# Shaping a minibinder for a YCII-related protein

The target is a bacterial YCII-related domain-containing protein.

Target sequence: MSKFVLAHIGFEQPTDEIMAAWMKWFEDIKDLTVENVGLGIGKEVSPAGIKDINFDSQVTTGYTIIEVESLDEAVKIAQACPSITSIKVQEVRSH

Starting binder sequence: SMKTMDELYDELEELLKELVGEEVNQYNILILMIVELVELLAAKVSNGREAVEEAIREVKKLKKENPDMPPSEKMEAVARILNEVEKKAKAAQ

The two are predicted to dock like this:
Amino acid sequence: MSKFVLAHIGFEQPTDEIMAAWMKWFEDIKDLTVENVGLGIGKEVSPAGIKDINFDSQVTTGYTIIEVESLDEAVKIAQACPSITSIKVQEVRSH
Amino acid sequence: SMKTMDELYDELEELLKELVGEEVNQYNILILMIVELVELLAAKVSNGREAVEEAIREVKKLKKENPDMPPSEKMEAVARILNEVEKKAKAAQ
């Protein structure tokens, strides 16, 4: 078992149907979920300076940490999510 | 005294966390997205404070009247509350 971070990319106003799909997805994976973290307002810091993070198609709105056997399994879970733009799936280094 | 808009958004967030109880870890991304949607609605309509206050009243009513409702059903009901609040607020413009 390894931990994987699923970073949820994108924000838009959901319809009732999209909201229900999100609720079903979270319920379907609840036994695998280590943590869910919602993200709010923020700033991006870079060599070019500091800029505000807008709630647009590129924002990270949260991350879900799951524990599964492989990256392939984590990707299948992410593929079932009603994502707005994308989900970045990365293994948490355990060593 | 009268709450600020930020205090109303904090109250809504806390209320939604109370609504789902022990399953807050399961729903905290959705809870924060809901609060952000309410902030955006309030900014787009002339009666934004009233819309947020109505959303809070309806979620309080949901919680009080449905203590044994599963958290997933409570969250679906919240989505319906927000849709109705949005329709009413836009119709009043």
């Amino acid at each position: 078992m390894s931990k994987f971070v699923l970073a949820h990319i994108g924000f838009e106003q959901p319809t009732d149907e999209i909201m229900a799909a999100w609720m079903k997805w979270f319920e379907d994976i609840k036994d695998l979920t280590v943590e869910n973290v919602g993200l709010g307002i923020g700033k991006e810091v870079s060599p070019a300076g500091i800029k505000d993070i807008n709630f647009d198609s590129q924002v990270t709105t949260g991350y879900t940490i799951i524990e599964v056997e492989s990256l392939d399994e984590a990707v299948k879970i992410a593929q079932a999510c009603p994502s707005i733009t994308s989900i970045k799936v990365q293994e948490v280094r355990s060593h | 005294s009268m709450k600020t808009m930020d205090e109303l958004y904090d109250e809504l967030e806390e209320l939604l966390k109370e609504l789902v109880g022990e399953e807050v870890n399961q729903y905290n991304i959705l809870i924060l997205m809901i609060v952000e949607l309410v902030e955006l609605l309030a900014a787009k309509v002339s009666n934004g404070r009233e819309a947020v206050e109505e959303a809070i009243r309806e979620v309080k009513k949901l919680k009080k009247e449905n203590p044994d409702m599963p958290p997933s059903e409570k969250m679906e009901a919240v989505a319906r509350i927000l849709n109705e609040v949005e329709k009413k607020a836009k119709a009043a413009q």

Nothing here is measured in a lab: every structure and every outcome is a computed prediction.

## Binder helix 2 and the target's surface

Problem: Binder L30, on helix 2, nestles against the target's helical residues W22, M23 and F26. What is the expected binding outcome of L30K?

Solution: Probably greatly diminished binding. The variant has no reliable placement on the target, likely because lysine brings a charge into a greasy patch. The starting sequence remains the working design.

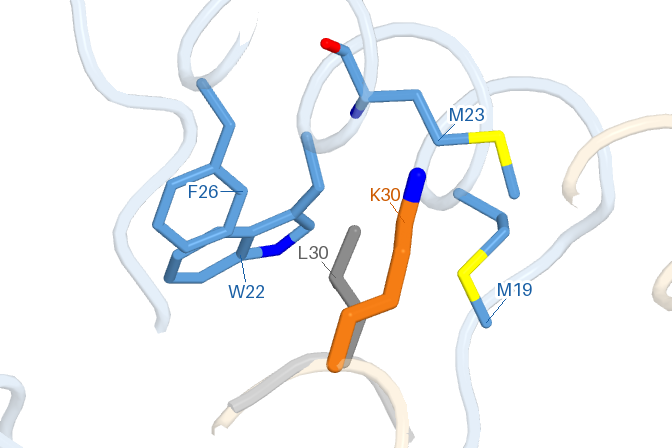
L30K laid onto the earlier design's pose, with the old side chain gray, the new one orange, and target M19, W22, M23 and F26 blue. Only one of the repeated predictions is pictured each time, with dashes for its possible hydrogen bonds; a bond that most other predictions lack is treated as absent in the text.

Problem: Binder L40 rests against F11 in a target loop. True or false: L40K and the working design bind about equally?

Solution: False; the variant is predicted to bind worse, and its position is uncertain. Lysine is presumably a poorer cover for the nonpolar ring, so L40 stays.

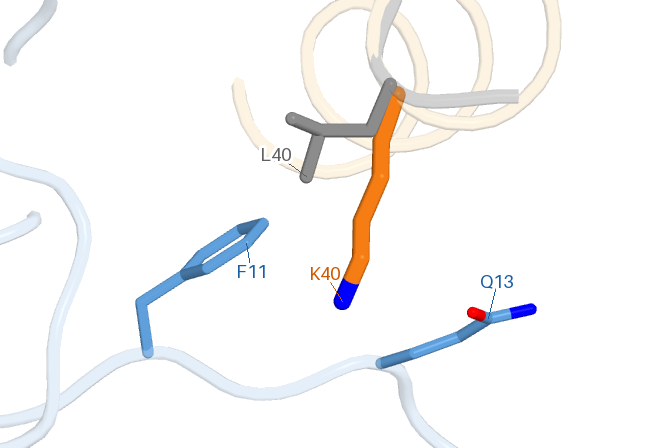
L40K laid onto the earlier design's pose, with target F11 and Q13.

Problem: Binder N25 hydrogen-bonds to the backbone of target V34 and N36 and touches target E35, while its own backbone also bonds to N36. Does binding drop with N25H?

Solution: Yes, predicted binding drops, and no trustworthy arrangement emerges. Histidine's ring may be too bulky this close to the target's backbone. N25 is kept.

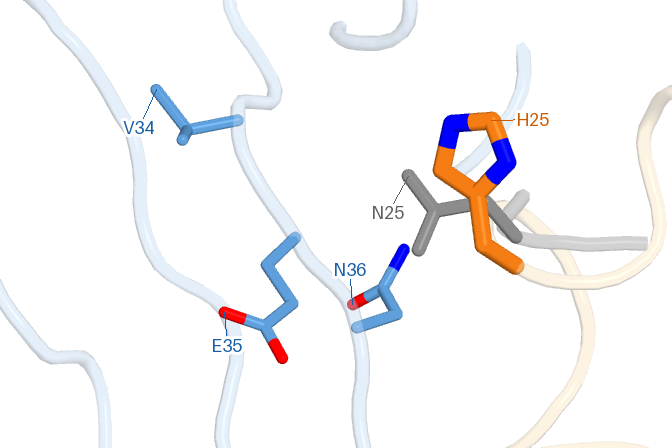
N25H beside target V34, E35 and N36.

Problem: Binder N28 lies against N36 on a target strand and hydrogen-bonds to its backbone. Would N28D be a step backward?

Solution: Yes, modelled binding worsens, and the docking becomes doubtful. Aspartate has asparagine's shape but adds a charge and cannot donate a side-chain hydrogen bond, either of which could matter. N28 stays.

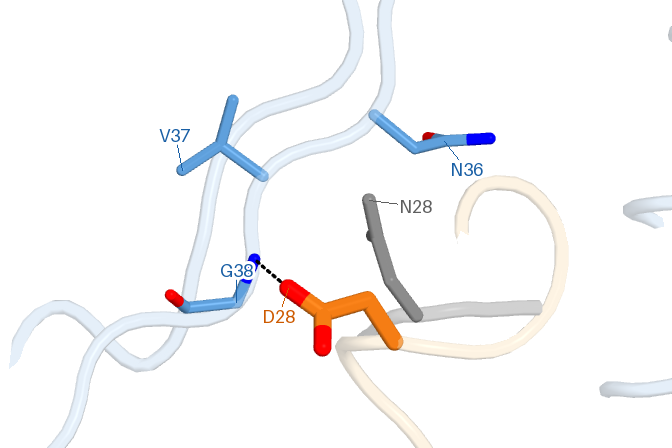
N28D beside target N36, V37 and G38.

## Binder helix 4 near target M23

Problem: Binder S72 only grazes target M23 and E27. What should we expect from S72A?

Solution: Probably unchanged binding. Alanine still brushes target M23, suggesting that the serine hydroxyl contributes little. The working design keeps S72.

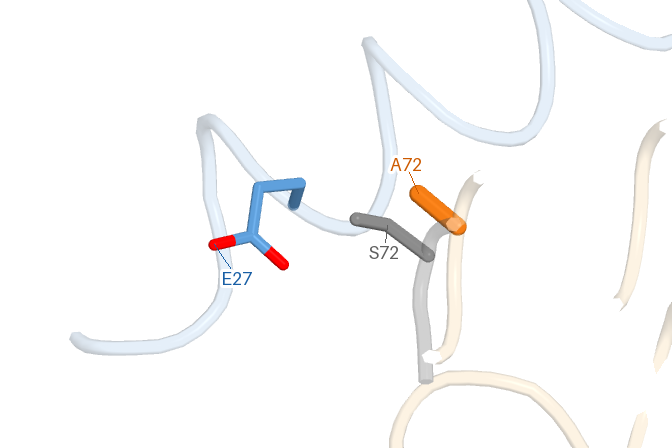
S72A near target E27.

Problem: Binder M75 presses against target M23. True or false: M75T leaves binding about the same?

Solution: False; this design is expected to bind worse, with no dependable bound structure. Short, polar threonine probably cannot replace methionine's long, nonpolar reach. M75 stays.

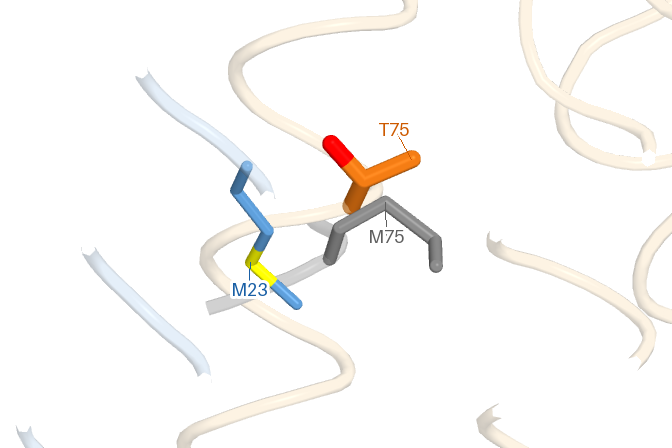
M75T near target M23.

## Around target F11 and F55

Problem: Binder E36 lies against the target's loop residues F11 and F55. Judge E36V: does binding drop?

Solution: No, predicted binding climbs, and E36V joins the working design. Valine touches the same rings. Binder Y27, M33 and E76 gain contacts with target M23, F11 and A20 respectively, while binder N25 leaves target E35. Removing a charge from this aromatic patch probably helps the interface settle.

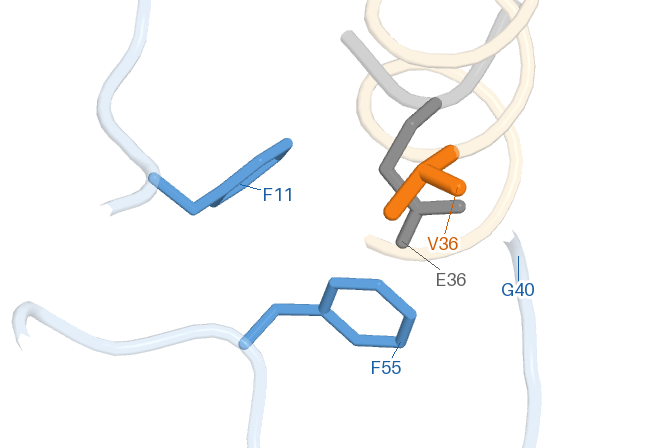
E36V with target F11, G40 and F55.

Problem: Binder L40 still meets target F11. Would the conservative mutation L40I set the binder back?

Solution: Yes, computed binding worsens, so L40 remains. Isoleucine still reaches target F11, but binder I29, E76 and A79 lose target G38, A20 and M19 respectively. Branching nearer the backbone may shift how the binder sits.

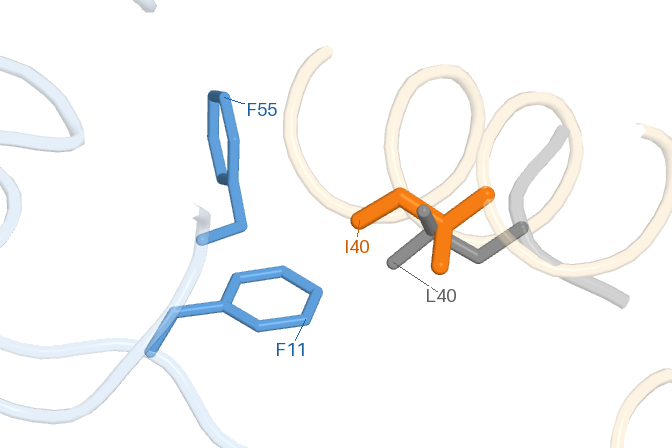
L40I with target F11 and F55.

## The target's helix and the loop before it

Problem: Binder E76 leans on target A20 and M23. What is the expected outcome of E76R?

Solution: Probably improved binding, and E76R is carried forward. Arginine keeps target A20, gives up M23 and reaches D16 to form a salt bridge, although binder R80 loses its contact with that aspartate. Offering a positive charge to an acidic neighbour is the likely benefit.

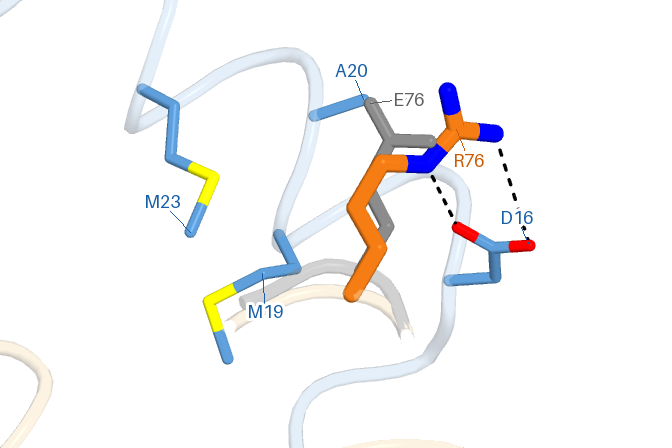
E76R with target D16, M19, A20 and M23.

Problem: Binder L30 now touches target M19, W22 and F26. True or false: L30W binds about as well as the working design?

Solution: False; it is predicted to bind worse. Tryptophan keeps those partners and adds target P14 and M23, so lost contacts do not explain the result. Its bulk may strain the fit. L30 stays.

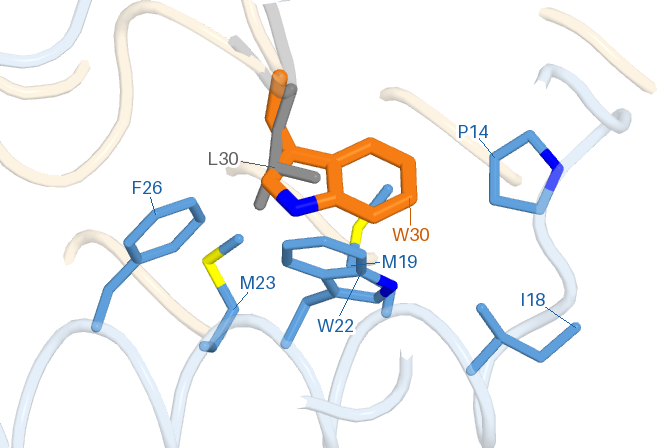
L30W among target P14, I18, M19, W22, M23 and F26.

Problem: Binder Y27 sits against target M23. Does binding fall with Y27R?

Solution: Yes, modelled binding falls, so Y27 is retained. Arginine still touches target M23, and binder L30 gains that contact too. An aromatic ring plausibly suits methionine better than a flexible, charged chain does.

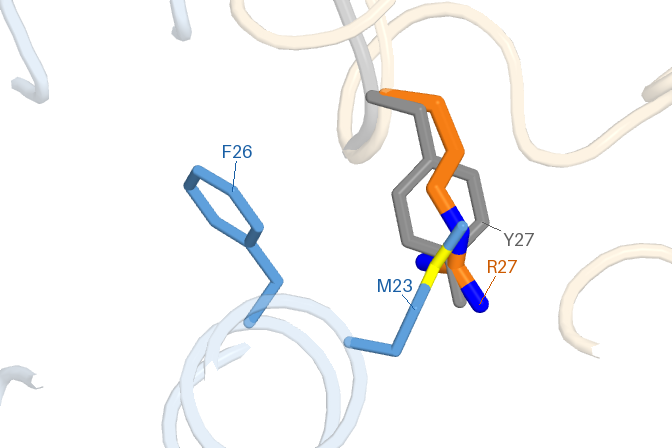
Y27R with target M23 and F26.

Problem: Binder E86 hydrogen-bonds to Q13 in the target's loop. Would E86Y be a step backward?

Solution: Yes, predicted binding worsens sharply. Tyrosine finds no lasting partner on the target, and binder V36 loses target G40. The glutamate's hydrogen bond appears to be an important anchor, and E86 stays.

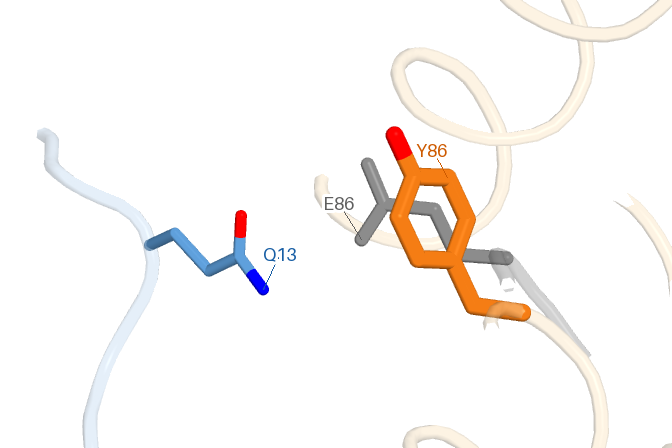
E86Y near target Q13.

Problem: Binder Y27 again starts against target M23. What outcome is expected for Y27W?

Solution: Probably unchanged binding. Tryptophan touches target F26 as well as M23, without an evident payoff. Together with Y27R, this suggests that aromatic character matters more here than ring size. The working design keeps Y27.

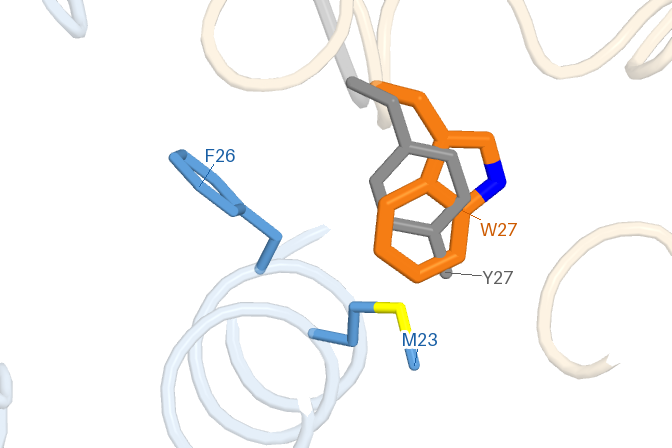
Y27W with target M23 and F26.

Problem: Binder L37 contacts the target's loop at F11, Q13 and P14. True or false: L37Y and the working design bind about equally?

Solution: False; the variant is predicted to bind far better, and L37Y is adopted. Tyrosine lets go of target F11 but stays against Q13 and P14 and adds a hydrogen bond to Q13, while binder N83 loses its own bond to that glutamine. Binder L30, A79 and R80 gain target M23, T15 and D16 respectively. A ring with a polar tip seems well matched to a loop presenting both proline and glutamine.

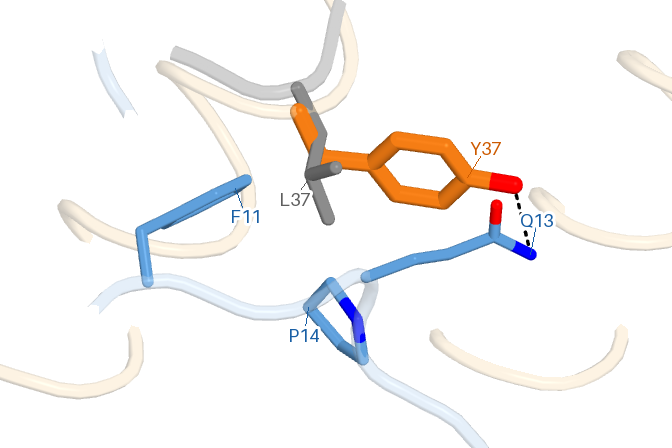
L37Y with target F11, Q13 and P14.

Problem: Binder L30 is now surrounded by target M19, W22, M23 and F26. Judge L30Y: does binding drop?

Solution: Yes, computed binding drops steeply, and L30 stays. Tyrosine retains those partners except F26. Binder I29 trades target V37 for H8, and binder M33 gains target T61. Binder Y27 loses target F26, and binder N83 loses its hydrogen bond to the backbone of target P14. The larger side chain seems to push the interface out of register.

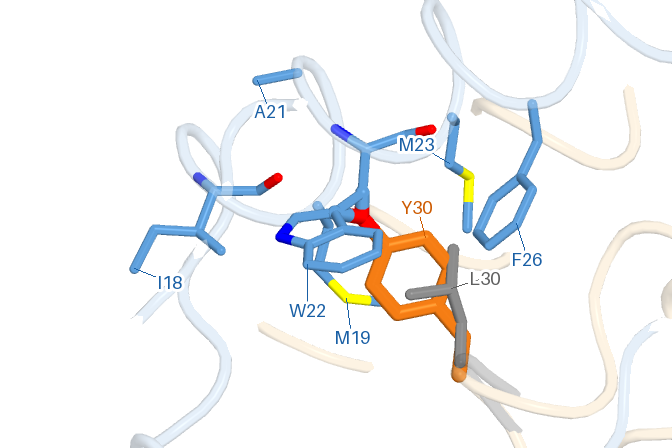
L30Y among target I18, M19, A21, W22, M23 and F26.

Problem: Binder L30 has the same target neighbours, M19, W22, M23 and F26. Would L30F, a ring without the hydroxyl, be a setback?

Solution: Yes, expected binding is far worse. Phenylalanine keeps these neighbours, but binder Y27 loses target F26 and binder I29 loses target G62. With every aromatic replacement faring poorly, leucine's shape probably matters alongside its greasiness. L30 is kept.

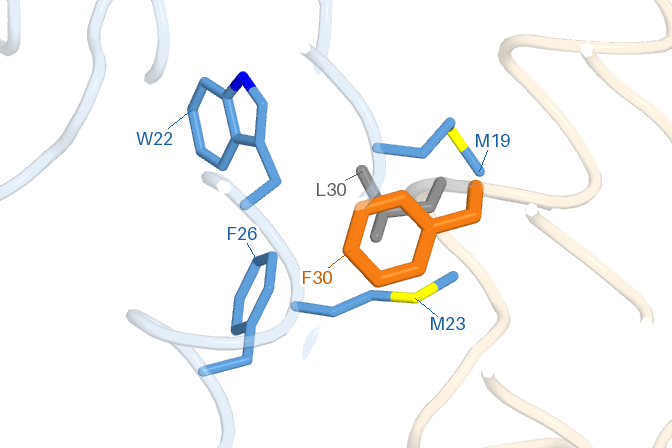
L30F among target M19, W22, M23 and F26.

## The target's strand and the loop after it

Problem: Binder N25 now holds target N36 only through a hydrogen bond from its own backbone. What is the expected outcome of N25D?

Solution: Probably unchanged binding. Aspartate preserves that bond, and the backbone of binder Q26 also bonds to target N36. Unlike histidine, aspartate matches asparagine's size, which may explain the tolerance. N25 remains.

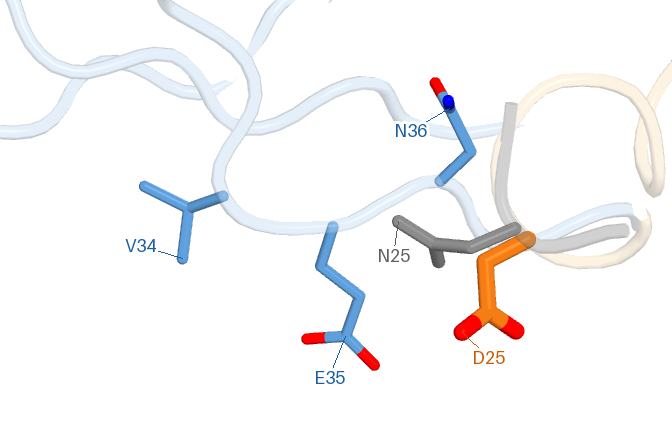
N25D beside target V34, E35 and N36.

Problem: Binder V36 fits against target F11, G40 and F55. True or false: V36R makes little difference to binding?

Solution: False; this design is predicted to bind worse, so V36 stays. Arginine keeps the rings but loses target G40. Binder L32 and R76 gain target L39 and M23 respectively, while binder Y27 and I29 lose target F26 and G38. Since glutamate also trails valine, the site apparently prefers a compact, nonpolar group to either charge.

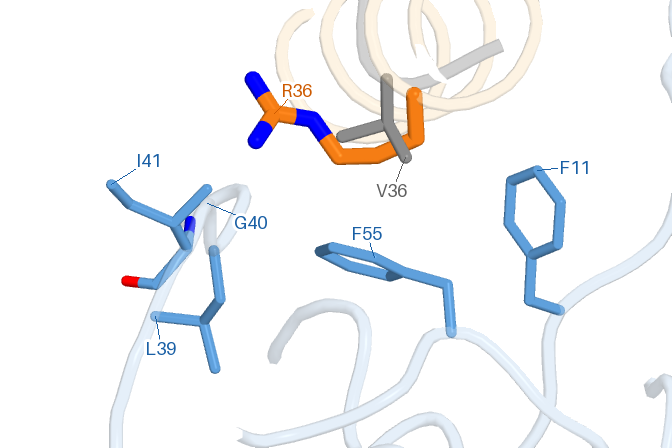
V36R with target F11, L39, G40, I41 and F55.

Problem: Binder L32 lies over G38 on the target's strand. Does binding drop with L32S?

Solution: No, predicted binding climbs, and L32S is kept. Serine still touches target G38 and adds a hydrogen bond to the backbone of target L39, while the backbone of binder Q26 bonds to target N36. Glycine leaves the target's main chain accessible, which probably rewards a small, polar partner.

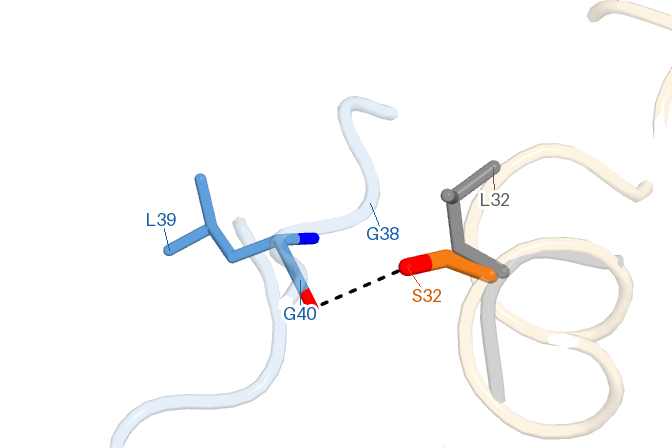
L32S with target G38, L39 and G40.

## What this target wants from a binder

The best design of the series combines L32S/E36V/L37Y/E76R. It is predicted to bind far better than the start, with a confidently modelled interface.

Final binder sequence: SMKTMDELYDELEELLKELVGEEVNQYNILISMIVVYVELLAAKVSNGREAVEEAIREVKKLKKENPDMPPSEKMRAVARILNEVEKKAKAAQ

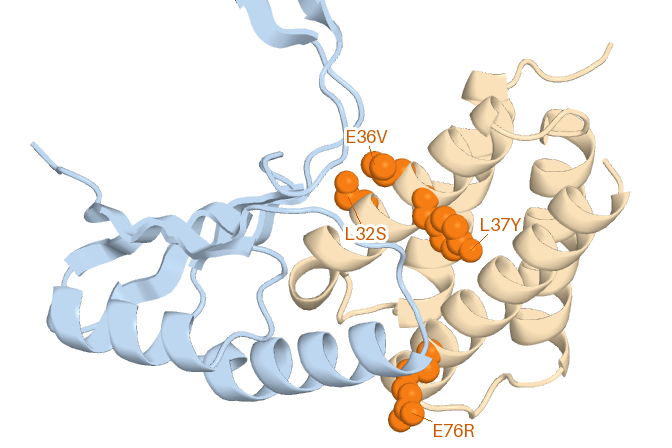
The final complex, with the target pale blue, the binder pale orange, and side chains that differ from the start as orange spheres.

The predictions favor a closely fitted, nonpolar centre. Facing the target's helix around M23, the binder does best with leucine at 30, an aromatic ring at 27 and methionine at 75. Facing target F11, it does best with valine at 36 and leucine at 40. Binder I29, M33 and I34 also make contact, but no mutation tests them.

Around that centre, the predictions favor specific polar partners. Binder N28 and S32 hydrogen-bond to the target's backbone, binder Y37 and E86 bond to target Q13, and binder R76 pairs with target D16. Binder position 25 accepts asparagine or aspartate, and 72 accepts serine or alanine.

On the binder, the predictions argue against lysine at 30 or 40, arginine at 27, long charged side chains at 36, and rings at 25, 30 or 86. They also discourage threonine at 75 and even the modest swaps N28D and L40I. Touching more of the target is not enough: the favored side chains match their patch in both shape and chemistry.